Editing a minibinder against a DUF3992 domain-containing protein

The target is a DUF3992 domain-containing protein from Bacillales.

Target sequence: MTCKNFNHSCPDRPQEETLTFSNCTPVSGSNPPTSLNTILHVDDEITAVVAFSLENTGDNDIHLTVTFSDGDPAFTNTVEVGSSLAGVFANVREITIHSDGSPITGIFKYQITYTFDV

Starting binder sequence: MSSEPDLDEDFDDKLLEKLERILEKMEKRAEEVRKEGEEENDDIYENYLRNLEQMADALKEFIEKYRRRRRRR

This is the structural model for those sequences.
Amino acid sequence: MTCKNFNHSCPDRPQEETLTFSNCTPVSGSNPPTSLNTILHVDDEITAVVAFSLENTGDNDIHLTVTFSDGDPAFTNTVEVGSSLAGVFANVREITIHSDGSPITGIFKYQITYTFDV
Amino acid sequence: MSSEPDLDEDFDDKLLEKLERILEKMEKRAEEVRKEGEEENDDIYENYLRNLEQMADALKEFIEKYRRRRRRR
């Protein structure tokens, strides 16, 4: 499977440049599992749109938080055992996971689009 | 008329400079996270390190492709 971005082949003089890529990665929460665990972080000089899913493959609920670069309130949600959460968010700064005290395990899939201003 | 290509090259140079600076920050941050993870023996840093490395690799590939495209112009 290729996730290559077609945008790179077209414009000679773009008003902005974009980079899109995808990945799929296992994620976990260690001991202590209540610690916030960063699964995606965006540099402060980047504007990013993130489409993602988090599948809970473990035995305990996963608490997911998305923070934003524009100061909007964080998005929070609980991914119950055997469930998945999917969404598309603009202006993402960071995505973290944590638990209520038990180990967590999941599969995190994402597509991110970076936008660079010149 | 000849000034139009010069402006495009200025934008391209500024973009590449910004991308290389961002890449350097990502690589430095990944090194810091790796050292912290070794000291803690904790997998909390593994997710973060993996993400930083994935995103840095994608950015490196983009920069290389962008430089190659400029040479063909």

All structures and outcomes here come from computational prediction, and none has been measured in an experiment.

The first step makes the edit I22K in the binder's first helix, and the design is predicted to bind far worse. I22 lies against target D43, E45, I46 and F116, whereas the lysine variant cannot be placed reliably on the target. Despite the acids nearby, the site probably needs a nonpolar side chain to cover I46 and F116. The starting design remains the parent, the best design so far, on which each step builds.

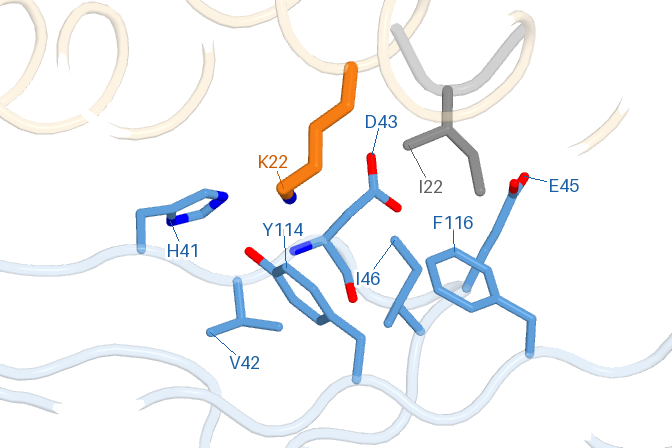
I22K, with the old side chain in gray, the new one in orange, and target residues including D43, E45, I46 and F116 in blue. Here and below, any dashes link polar atoms that lie close in one sampled model; the text counts only contacts that most of the models share.

E61Y and R69K, both in the second helix, send computed binding sharply down. Neither position touches the target steadily before or after, so their own contacts do not explain the result. Elsewhere, binder N47 loses its hydrogen bond to target N37, and N51 replaces Q54 as the partner of target Y110. Both edits are dropped.

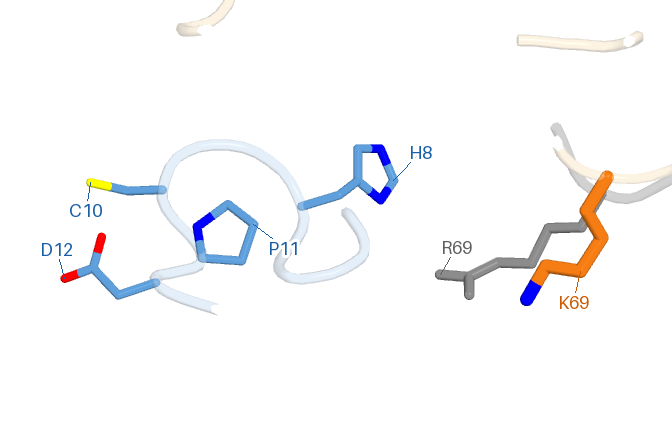
R69K, shown with target H8, C10, P11 and D12.

Together, D8N, K18Y and Q54K are predicted to be strongly deleterious. In the parent, D8 forms a salt bridge with target R13, K18 hydrogen-bonds to the backbone of target D117, and Q54 meets target N23 and Y110. The variant has no dependable binding pose and is discarded, with no way to tell which edit is responsible.

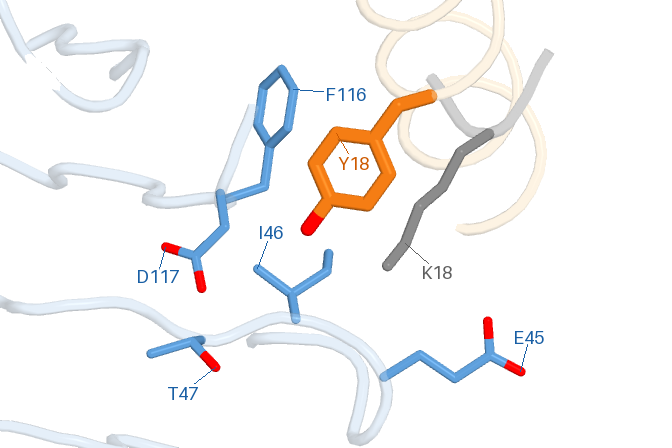
K18Y, shown with target E45, I46, F116 and D117.

D43M and Y48K leave computed binding about the same. The binder's loop residue D43 hydrogen-bonds to target S30, while methionine finds no steady partner. Y48 rests on target T38 and H41; K48 instead lies against target L36 and bonds to the backbone of S35 and T38. The binder shifts, and new contacts, such as its E36 with target S35, may offset the losses. The parent stays.

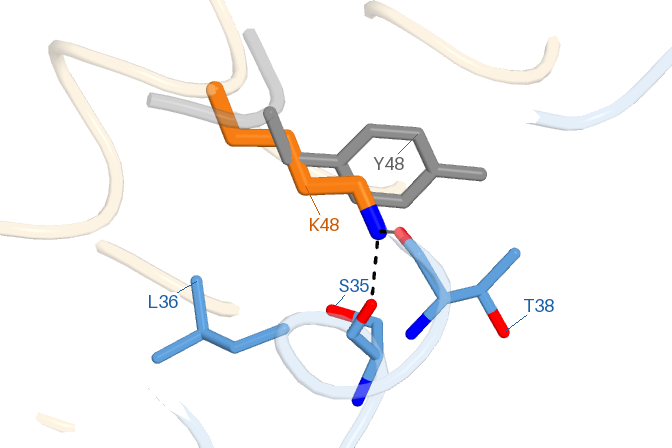
Y48K near target S35, L36 and T38, with the old binder superimposed on the new pose.

With K25R, Y48E and E61K, the design is predicted to bind better. R25 keeps the salt bridges to target D43 and E45, gives up the one to D44, and now also packs against E45. E48 retains the backbone hydrogen bond and packing with target T38 but leaves H41, and K61 has no steady contact. Meanwhile, binder R29 settles against target H41 and pairs with E94. Removing the tyrosine ring may make room for R29, though the effects of the edits cannot be separated. All three pass into the new parent.

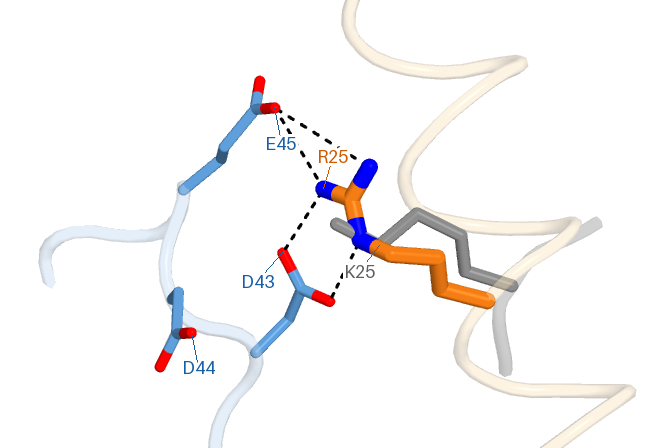
K25R beside target D43, D44 and E45.

R29L on its own lowers computed binding and is not kept. Leucine still touches target H41 but cannot form the salt bridge with E94, and binder E48 now sits close to that same acid. The arginine therefore seems useful both for pairing with target E94 and for easing repulsion between the glutamates.

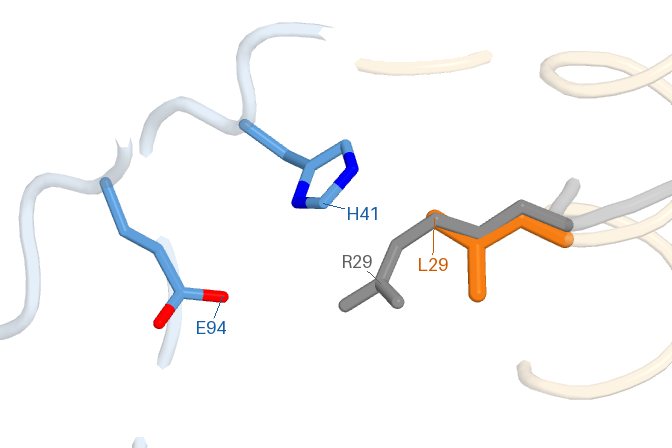
R29L with target H41 and E94.

The pair R25L and E48L is predicted to bind far worse. L25 lies against target D43, E45 and I46 without the salt bridges of arginine. L48 keeps the backbone bond to target T38 and adds contact with L40 and H41. The extra packing probably fails to repay the cost of covering acids without a countercharge, and the parent is retained.

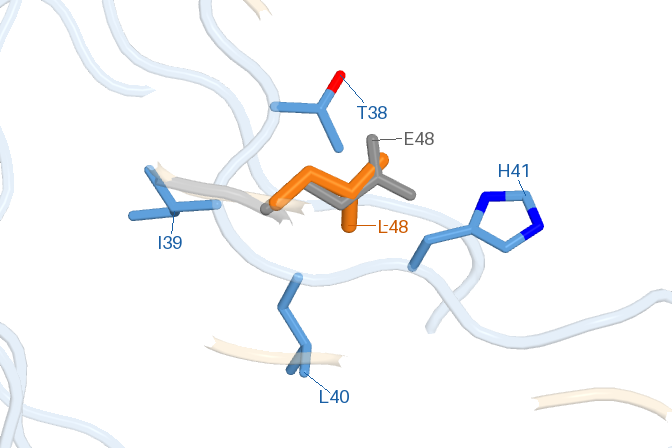
E48L along target T38, I39, L40 and H41.

The next step combines D8E and Q54V, and computed binding goes up. E8 touches target R13 but lacks the salt bridge that D8 makes. Position 54 trades a hydrogen bond with target N23 for packing on F21, and binder M26 gains contact with target Y114. A small nonpolar side chain against an aromatic ring is a plausible source of the gain, although valine is not tested alone. Both edits are carried forward.

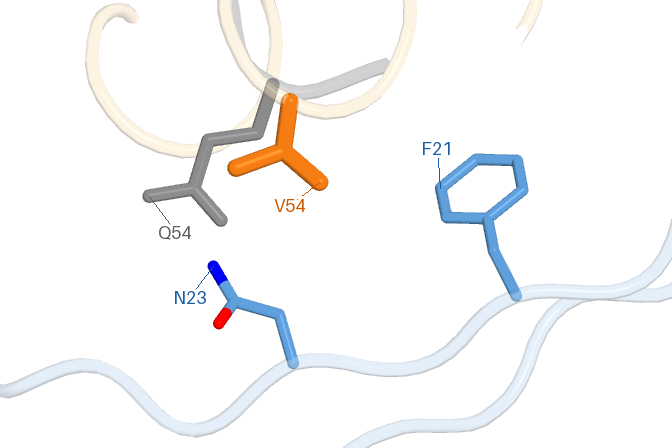
Q54V beside target F21 and N23.

K18Q, I22M and Y66A are predicted to be highly deleterious. Q18 keeps the bond to the backbone of target D117 but loses the salt bridge with it. M22 holds target I46 and F116 while turning from D43 and E45 toward Y114, and A66 loses the tyrosine's hydrogen bond to target E17. Binder R21 also parts from target E45, so weaker charge pairing along the first helix may contribute. The parent is unchanged.

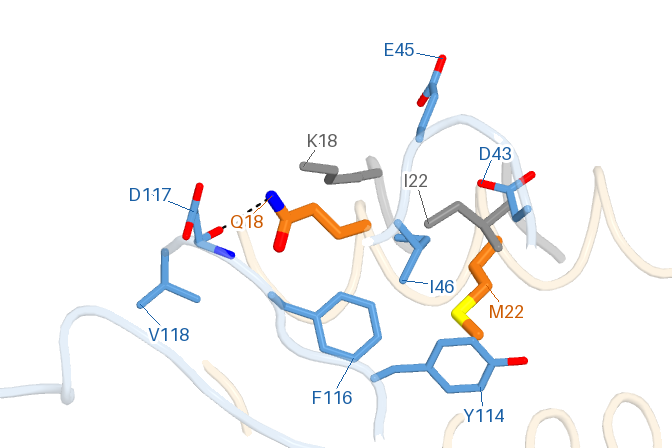
I22M and K18Q among target D43, E45, I46, Y114, F116 and D117.

Computed binding falls steeply with L19W, I22H and N47T. Binder W19 still meets target F116, while H22 leaves target D43 and E45 for Y114. T47 exchanges hydrogen bonds to target S28 and N37 for one to the backbone of P26. The binder shifts, and its K18 loses the salt bridge with target D117. The new rings may crowd the area around target F116, and none of the edits is kept.

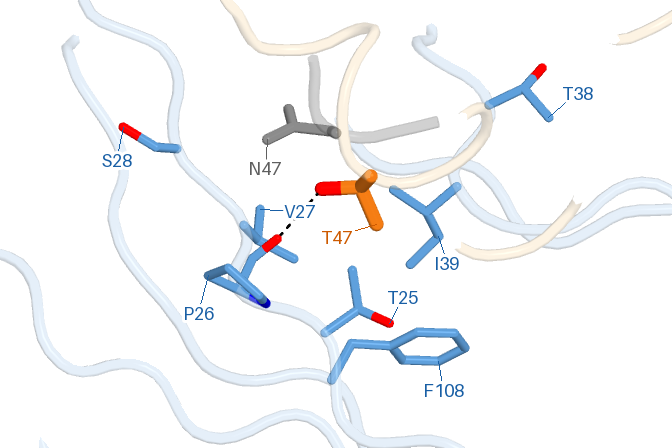
N47T with target T25, P26, V27, S28 and I39.

The single edit M26W is predicted to bind worse. Methionine and tryptophan both rest on target Y114, so the larger ring gains no partner. Binder I22 loses touch with target E45, and binder M55 with target L40, which suggests that the bulk disturbs neighboring packing. M26 stays.

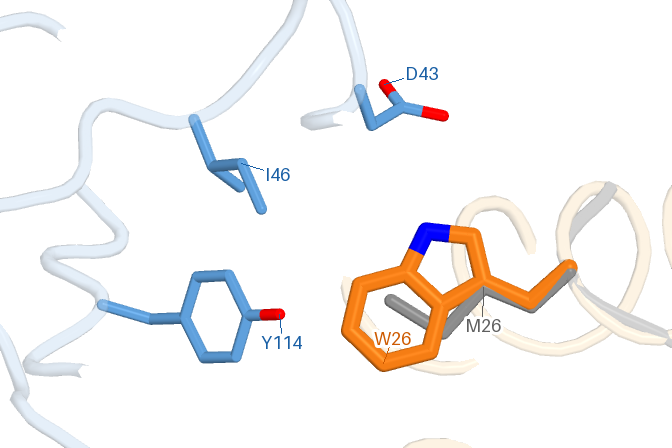
M26W near target D43, I46 and Y114.

R25H with R29F gives a design predicted to bind far worse. The parent's arginines pair with target D43, E45 and E94, and without them no trustworthy pose emerges. Histidine is mostly uncharged at neutral pH and phenylalanine is nonpolar, so lost charge pairing is the likely cause. The arginines remain.

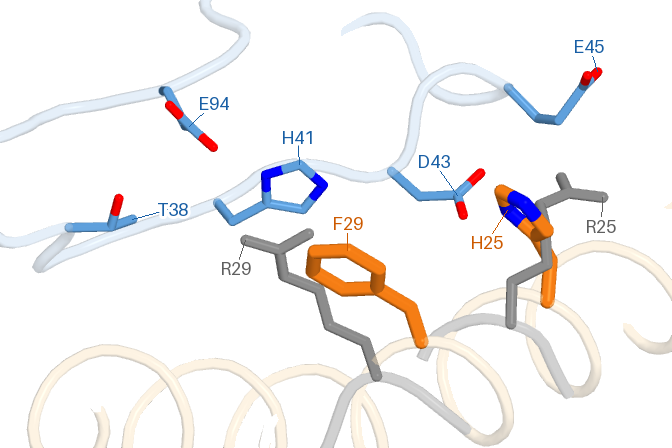
R25H and R29F, shown with target H41, D43, E45 and E94.

L15Y, R25F and I44M bring a large drop in computed binding. Y15 keeps target F116 but swaps E17 for P14, F25 lies on target H41, V42 and D43 without salt bridges, and M44 reaches beyond target N37 to G29 and I104. The binder also moves, which makes blame hard to assign, but the result fits the other steps that remove the charge at position 25. The edits are set aside.

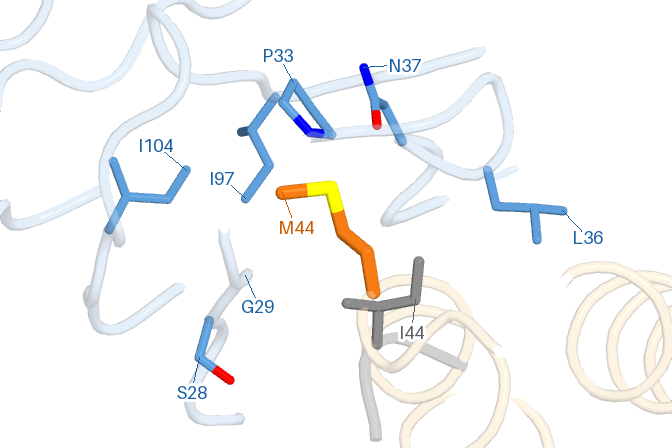
I44M with target G29, P33, L36, N37 and I104.

N51V and Y66L are predicted to be neutral. V51 preserves the packing on target L40 and Y110 while losing hydrogen bonds to Y110 and the backbone of I39. L66 gives up the bond to target E17. These polar contacts appear to add little net benefit, perhaps because forming them means shedding bound water. The parent stands.

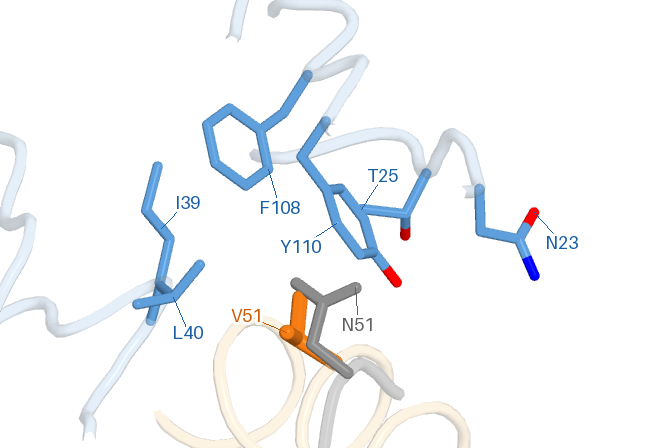
N51V among target T25, I39, L40 and Y110.

Computed binding goes down with F11W and M26F. W11 retains target E17 and V118 but loses Q15, while F26 adds target D43 and I46 to the contact with Y114. Either edit could be at fault, though the earlier M26W result also suggests that a ring suits position 26 less well than flexible methionine. Neither is adopted.

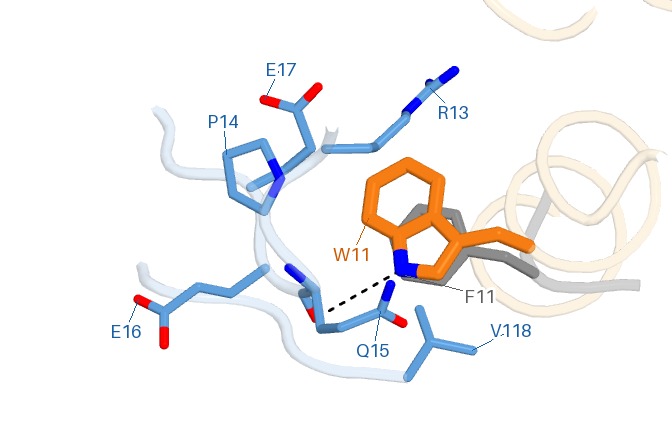
F11W near target Q15, E17 and V118.

L7I, F11Y and L19H yield a design predicted to bind about as well as the parent, which stays in place. Position 7 has no steady contact either way, and Y11 only grazes target D117 and V118, where F11 lies against Q15, E17 and V118. Binder H19 keeps target F116 and adds packing and a hydrogen bond with Y114, possibly compensating for the looser start of the helix.

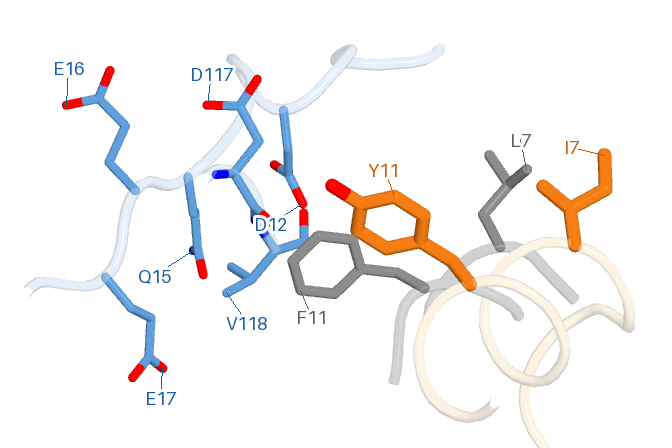
F11Y and L7I, shown with target Q15, E17, D117 and V118.

The combination of K14F, L19E and V54I is predicted to be strongly deleterious. F14 makes only slight contact with target V118, on which the lysine rests, and I54 moves from target F21 to N23. E19 puts a carboxylate against target F116. Since histidine seems tolerated there, negative charge near an already acidic surface may be the trouble, though any of the edits could contribute. All are dropped.

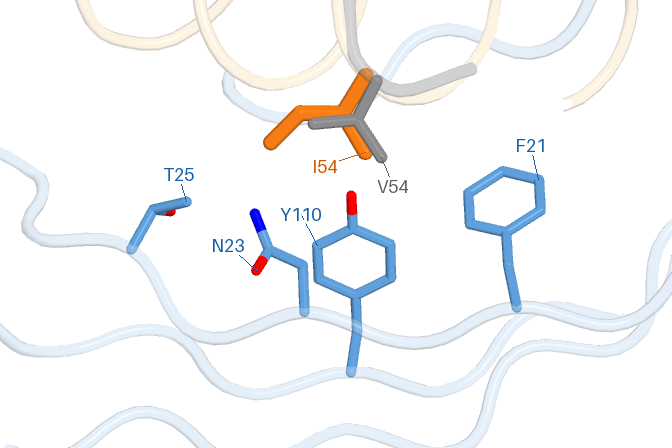
V54I with target F21, N23, T25 and Y110.

Y66T alone makes essentially no difference to computed binding and is not carried forward. The hydrogen bond to target E17 disappears, and binder R69 forms a salt bridge with that glutamate instead. Taken with the Y66L step, this suggests that the tyrosine is dispensable.

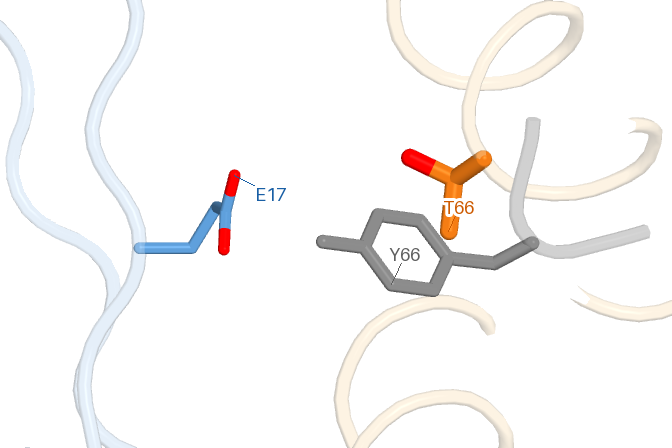
Y66T and target E17.

With N47I, the design is predicted to bind better and becomes the parent. Isoleucine keeps the packing on target V27 and I39 and gives up hydrogen bonds to N37 and the backbone of S28. Binder E48 and R50 also lose bonds to the target backbone, but binder D42, in the loop, now lies against target G29 and hydrogen-bonds to S30. The gain probably reflects a better nonpolar match to V27 and I39, the new loop contacts, or both.

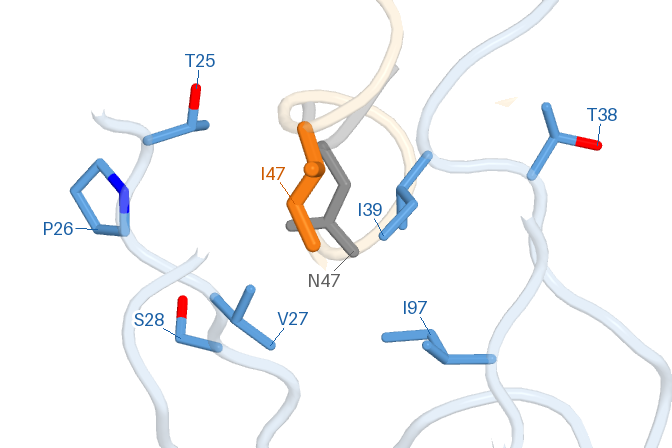
N47I among target T25, V27, S28, T38 and I39.

This last design is the best overall. It carries D8E, K25R, N47I, Y48E, Q54V and E61K, has a confidently modelled interface, and is predicted to bind far better than the start.

Final binder sequence: MSSEPDLEEDFDDKLLEKLERILERMEKRAEEVRKEGEEENDDIYEIELRNLEVMADALKKFIEKYRRRRRRR

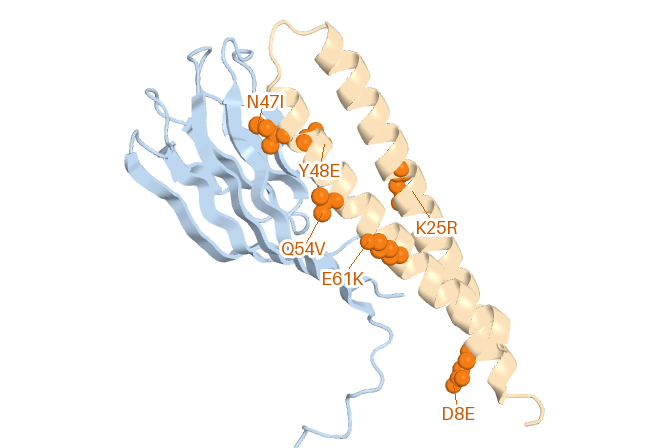
The final complex, with the target in pale blue, the binder in pale orange, and side chains that differ from the start as orange spheres.

Against this target, the predictions favor a first helix that sets positive charges beside a nonpolar strip. Binder K18, R21 and R25 face the acidic patch of target D43, E45 and D117, while binder R29 pairs with target E94. Binder F11 and L15 cover target V118, binder L19 meets target F116, and I22 spans target I46 and F116. On the second helix, the predictions favor compact aliphatic side chains: isoleucine at 47 against target V27 and I39 and, less certainly, valine at 54 against target F21. Binder M55, A58 and F62 extend that nonpolar face but are untested, as is D42, which bonds to the target loop around S30.

The predictions disfavor removing the positive charge at binder position 25 or 29, replacing I22 with lysine, and placing a large ring at 26. Other replacements of I22 and an acid at 19 are also suspect, though they appear only alongside other edits. The side-chain hydrogen bonds at 47, 51 and 66 appear expendable, so modelled binding seems to depend more on matched charges and well-fitted nonpolar packing.